User: How can a minibinder grip a surface that mixes acidic loops, a small nonpolar patch and exposed arginines? The target is a transcriptional regulator from Actinomycetes.

Target sequence: MIADDKGAVPRGYRFADHVPYDTPDDLSELQGPTSGIVRVGPHIDTSQDPTYDLADASDLIALYSAVVRAGSADDHRRLLDRATLERLWPDLVLPHRCRETWTAHFPRLRTLGLRALSV

Starting binder: DIIYIIKYFVSKEQLKIAQKILNEVEEILKKNVYKSEKDKEIRKILRFIILILKDAIEFLKDKLQ

Predicted starting complex, target first:
Amino acid sequence: MIADDKGAVPRGYRFADHVPYDTPDDLSELQGPTSGIVRVGPHIDTSQDPTYDLADASDLIALYSAVVRAGSADDHRRLLDRATLERLWPDLVLPHRCRETWTAHFPRLRTLGLRALSV
Amino acid sequence: DIIYIIKYFVSKEQLKIAQKILNEVEEILKKNVYKSEKDKEIRKILRFIILILKDAIEFLKDKLQ
Repeated sequence: MIADDKGAVPRGYRFADHVPYDTPDDLSELQGPTSGIVRVGPHIDTSQDPTYDLADASDLIALYSAVVRAGSADDHRRLLDRATLERLWPDLVLPHRCRETWTAHFPRLRTLGLRALSV
Repeated sequence: DIIYIIKYFVSKEQLKIAQKILNEVEEILKKNVYKSEKDKEIRKILRFIILILKDAIEFLKDKLQ
């Protein structure tokens, strides 16, 4: 197991709490489902019925946004598909710090986000 | 600078309001079962509202740093 201390955030940031965002080690690890119904844990979606239909474009964007921002590296590997993530990346609803964390690790995602702004 | 003080206070109040609305929408989703197709469409809207609110809350928290 690789221990990653990305969360060297000083104690005392309770009011402006900045939770570190986890990422996979490599996007090639992302071989999750591309069809069907996906269920997520309460750390990702606290609703009564936390299921997403991967054939529904709105569900797919909502799922990927939620899993990227709140999922562990294990969640990312289990739930995300690389090609789907790269296609959806410009459309995901993510906090700025989350986007920066992911694009710092994966420069290809930064390129995909910039391309969406240029049109 | 008085303009900075006003902007800071407004941002702090916006943060409180956004957190309150987020809590209310999360409670709606937590307490309800969405069985009909119309209910599922409402759930989709609420899910995006939550995502947008969480993004706005983090942005406001960063501004208040």

Expert: Charged and nonpolar groups each need suitable partners, since burying them mismatched costs energy. Here the binder's second helix makes most of the contacts. All structures and binding effects are computed estimates, which experiments would have to confirm.

User: What does p.Glu58Gln do? This second-helix glutamate meets target Tyr21 and Pro95 and forms a salt bridge with Arg97.

Expert: Predicted binding is essentially unchanged, so the starting design remains the running best. Gln58 keeps only the Pro95 contact, suggesting that the polar links add little here.

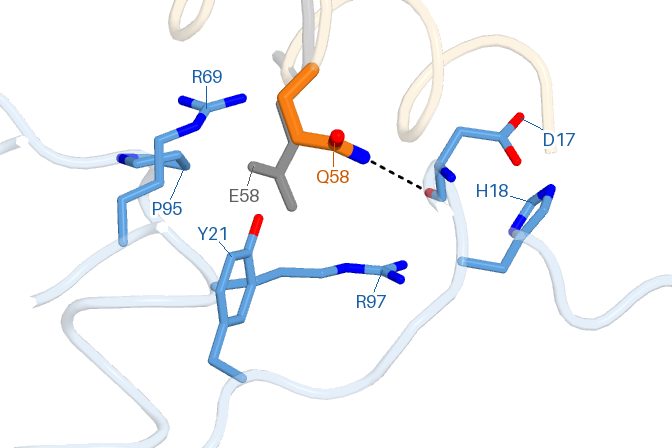
The p.Glu58Gln site near target Tyr21, Pro95 and Arg97, with the old side chain gray, the new one orange and target residues blue. Each close-up shows one of several predicted models, with close polar atoms joined by dashes; a bond that most other predictions lack is treated as absent in the text.

User: And p.Lys44His? Lys44, on the same helix, pairs with target Asp56.

Expert: Predicted binding is reduced, and no reliable pose emerges. Histidine is shorter and mostly neutral, so it probably cannot sustain the salt bridge.

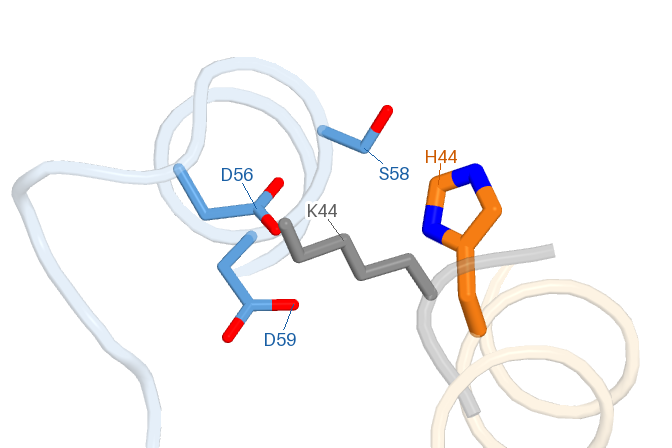
The p.Lys44His site with target Asp56, Ser58 and Asp59.

User: What about p.Lys54Arg/p.Glu58Ile/p.Gln65Met? Besides Glu58's contacts, this involves Lys54, against target Arg69, and terminal Gln65, hydrogen-bonded to target His18.

Expert: The variant underperforms in silico. Its placement is uncertain, and no single mutation can be blamed.

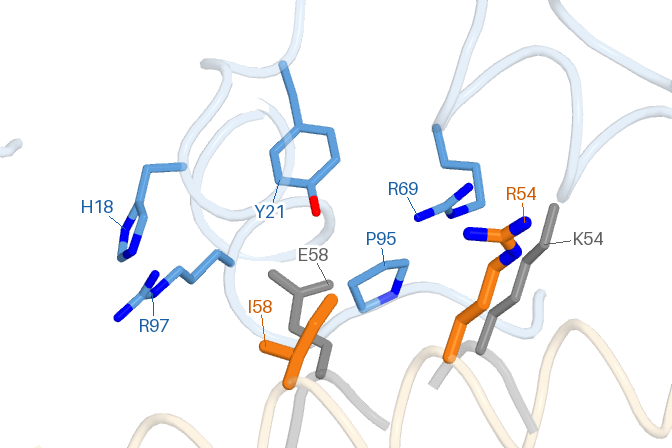
Mutations p.Lys54Arg and p.Glu58Ile near target Tyr21, Arg69, Pro95 and Arg97.

User: In the first helix, Lys30 grazes target Thr46, Ser47 and Gln48. What does p.Lys30Trp change?

Expert: The prediction stays level, and Lys30 is retained. Tryptophan rests against Ser47, but this polar loop probably offers a large ring little to bury.

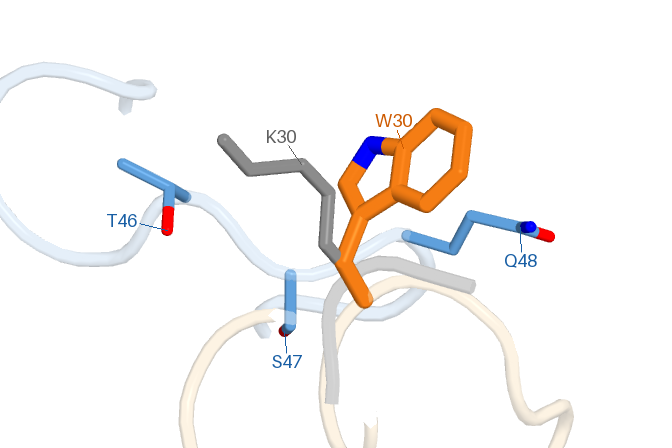
The p.Lys30Trp site with target Thr46, Ser47 and Gln48.

User: How does p.Lys44Asn fare, at the lysine paired with target Asp56?

Expert: It comes out behind in the prediction, without a dependable pose. A short, neutral amide seems a poor substitute for a long, charged side chain.

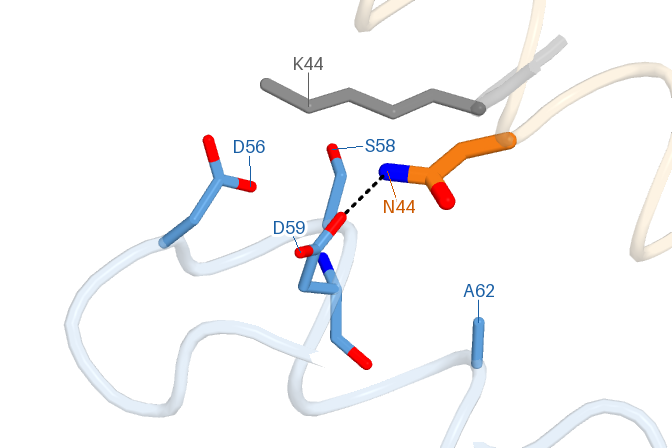
The p.Lys44Asn site with target Asp56, Ser58 and Asp59.

User: And p.Arg47Gln? This second-helix arginine bridges target Asp45 and Asp59, hydrogen-bonds to the Asp49 and Thr51 backbone, and lies against Tyr52.

Expert: It is expected to hurt greatly. No trustworthy pose is found, but glutamine presumably lacks the charge and reach to organize that acidic cluster.

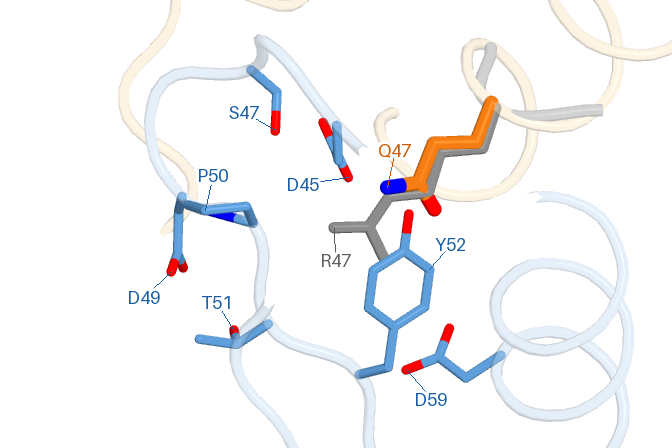
The p.Arg47Gln variant laid onto the earlier pose, with target Asp45, Tyr52 and Asp59.

User: Consider p.Val33Met/p.Phe48Tyr/p.Gln65Trp. Binder loop residue Val33 touches target Gln48, Gln65 bonds to target His18, and second-helix Phe48 covers target Ser58, Ile61, Ala62 and Val93.

Expert: This variant is less likely to bind, by the model, and its pose is unresolved. A hydroxyl may suit that largely nonpolar patch poorly, though the other mutations could be responsible.

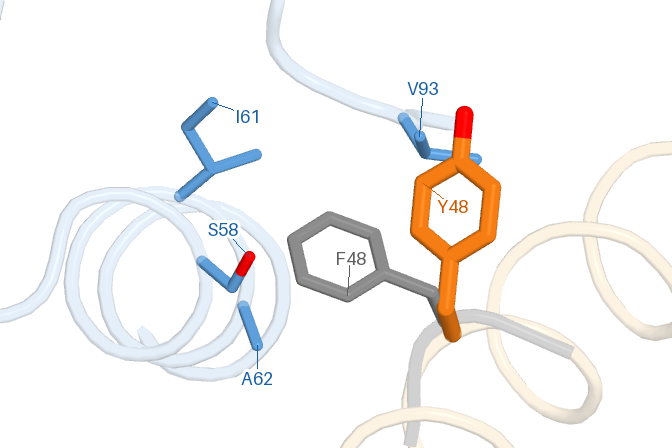
The p.Phe48Tyr site with target Ser58, Ile61, Ala62 and Val93.

User: What if p.Lys44Tyr puts a ring in place of target Asp56's partner?

Expert: Predicted binding is sharply reduced, with no credible pose. Like histidine and asparagine, tyrosine gives up the positive charge, and its bulk may add to the cost.

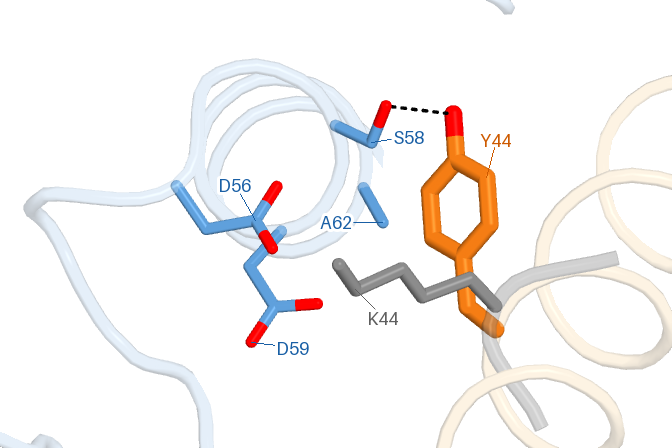
The p.Lys44Tyr site with target Asp56, Asp59 and Ala62.

User: How about p.Leu29Tyr? First-helix Leu29 touches target Ser47 and makes a backbone hydrogen bond with target Gln48.

Expert: It outperforms the start in silico and becomes the running best. Tyr29 lies against target Asp45 and Ser47 and hydrogen-bonds to Asp45. A ring with a polar tip plausibly suits this loop better than leucine.

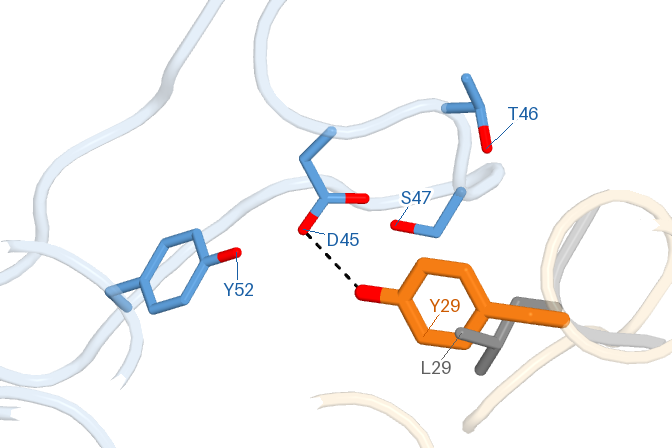
The p.Leu29Tyr site with target Asp45, Thr46 and Ser47.

User: With Tyr29 present, what does p.Arg47Gln do? Arg47 still bridges target Asp45 and Asp59 and contacts Thr51, Tyr52 and Ala62.

Expert: It falls far behind in the prediction. The binder shifts, leaving Gln47 skimming target Ala62 and Arg69. Binder Asn32 and Val33 gain contacts around target Gln48, but binder Arg43 and Lys44 lose their salt bridges. Arg47 apparently anchors the pose.

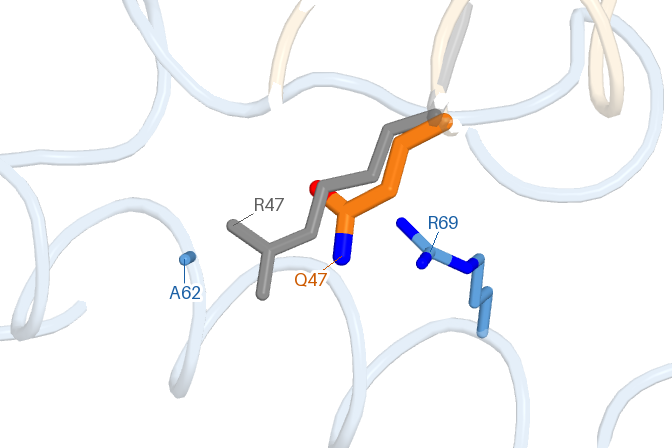
The p.Arg47Gln site near target Ala62 and Arg69, with the old binder laid onto the new pose.

User: And p.Arg43Lys? Second-helix Arg43 binds target Asp49 through a salt bridge and a hydrogen bond to its backbone.

Expert: Predicted binding is about the same, so the running best stands. Lysine keeps only the hydrogen bond, suggesting that this bridge is dispensable.

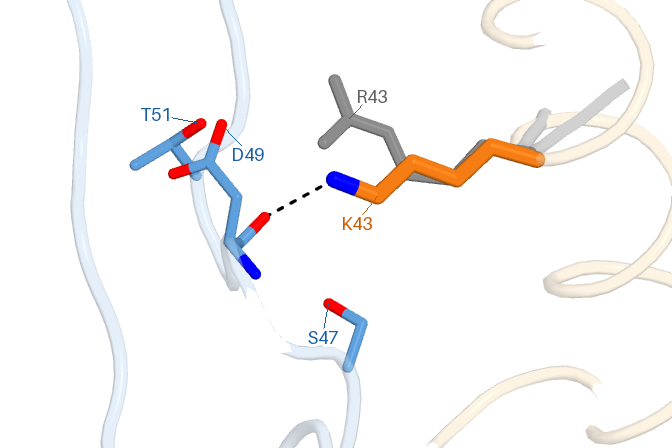
The p.Arg43Lys site with target Ser47, Asp49 and Thr51.

User: What of p.Tyr29Phe/p.Ile52Val/p.Asp62Gln? Tyr29 bonds to target Asp45. On the second helix, Ile52 brushes target Val93, while Asp62 bonds to target His18 and pairs with Arg97.

Expert: The variant underperforms badly in silico. Phe29 and Gln62 still touch the target but lose those polar links, and Val52 remains marginal. The lost bonds may explain it, although their separate effects are unknown.

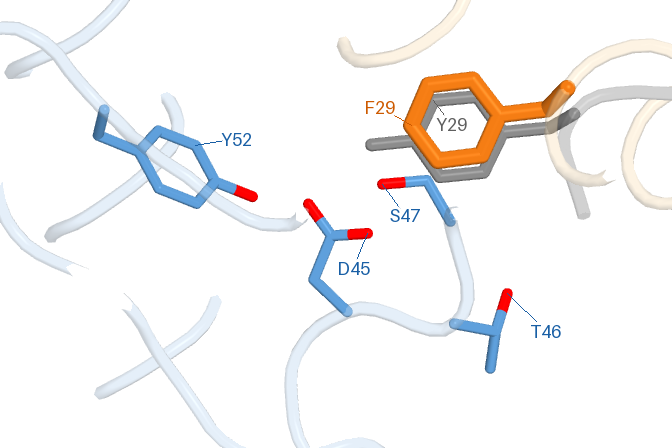
The p.Tyr29Phe site with target Asp45, Ser47 and Tyr52.

User: What does p.Lys44Asn do in the Tyr29 design, where Lys44 still pairs with target Asp56?

Expert: Predicted binding is again reduced. Asn44 hydrogen-bonds to target Asp59 instead, and binder Arg43 loses its bridge to target Asp49. A neutral bond apparently cannot replace the charge pair.

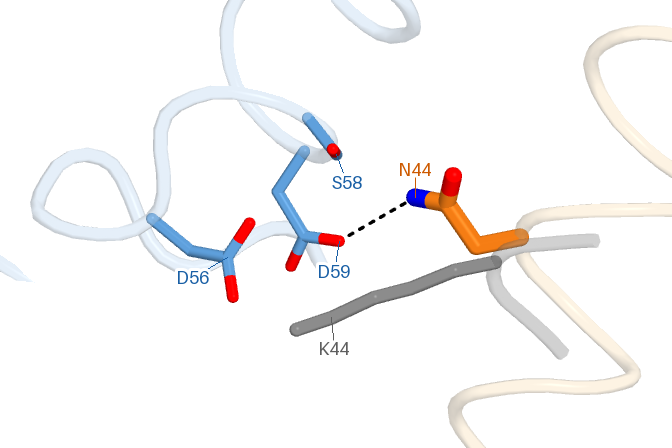
The p.Lys44Asn site beside target Asp56, Ser58 and Asp59.

User: And p.Lys30Arg, where lysine only skims target Thr46, Ser47 and Gln48?

Expert: Predicted binding is effectively unchanged, and the mutation is left out. A backbone hydrogen bond to target Gln48 appears, but the side chain seems to matter little, as with tryptophan.

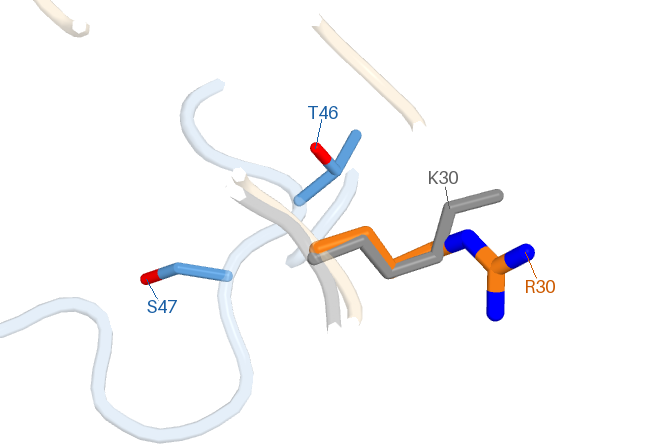
The p.Lys30Arg site with target Thr46 and Ser47.

User: What about p.Asp55Ala? This second-helix aspartate sits against target Pro95.

Expert: Predicted binding is greatly improved, making this the running best. Ala55 touches the same proline, so new contacts don't explain the gain. Alanine probably avoids stripping water from a charge beside a nonpolar ring, and it also favors helices.

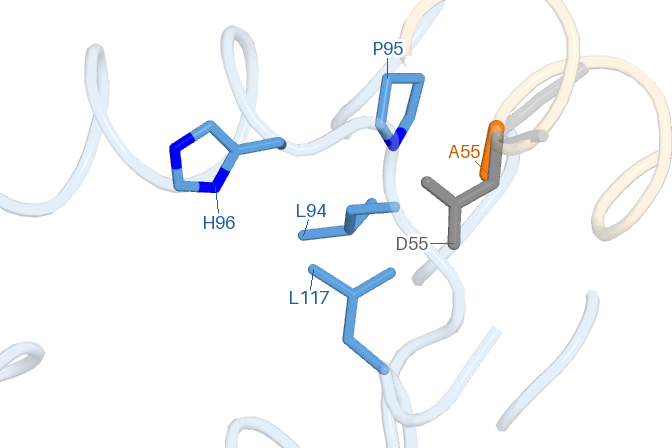
The p.Asp55Ala site with target Leu94, Pro95 and His96.

User: How does p.Arg43Lys/p.Lys54Tyr/p.Glu58Asp fare? Arg43 binds target Asp49, Lys54 sits by the like-charged target Arg69, and Glu58 now contacts target Tyr21 and Pro95.

Expert: It comes out ahead in the prediction and is carried forward. Lys43 keeps only the backbone bond, and Tyr54 lies against Arg69, presumably easing repulsion. Asp58 retains glutamate's contacts, adding a salt bridge with target Arg97 and bonds to the His96 and Arg97 backbone. Elsewhere, binder Glu26 gains a bond to target Thr46, while binder Asp62 loses its Arg97 bridge. No single mutation can claim the credit.

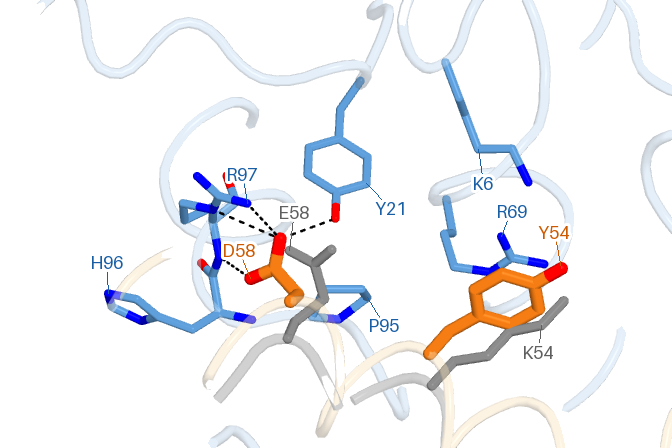
Mutations p.Lys54Tyr and p.Glu58Asp with target Tyr21, Arg69, His96 and Arg97.

User: Which design is best overall?

Expert: That last variant, p.Leu29Tyr/p.Arg43Lys/p.Lys54Tyr/p.Asp55Ala/p.Glu58Asp, far outperforms the start in silico and has a confidently modelled interface.

Final binder: DIIYIIKYFVSKEQLKIAQKILNEVEEIYKKNVYKSEKDKEIKKILRFIILILYAAIDFLKDKLQ

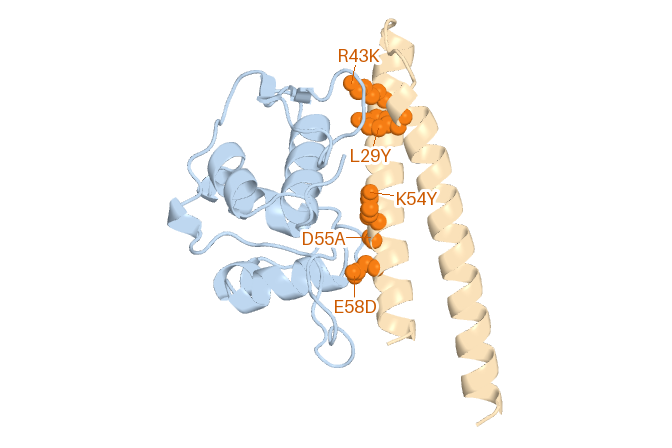
The final complex, with the target pale blue, the binder pale orange and side chains that differ from the start as orange spheres.

User: So what does this target want from a binder?

Expert: The predictions favor long, positive side chains facing its acidic region: Arg47 for target Asp45 and Asp59, and Lys44 for target Asp56. They also favor Tyr29 beside target Asp45, and a small, uncharged residue at binder position 55, by target Pro95.

Binder Phe48 and Leu51 cover the nonpolar patch around target Ala62 and Val93, though neither is tested alone. Binder Tyr54 and Asp58 appear to suit target Arg69 and Arg97, respectively, but are supported only in combination. Binder position 30 seems tolerant, and 43 accepts either lysine or arginine.

By the model, avoid losing the positive charge at binder position 44 or 47, or placing aspartate at 55.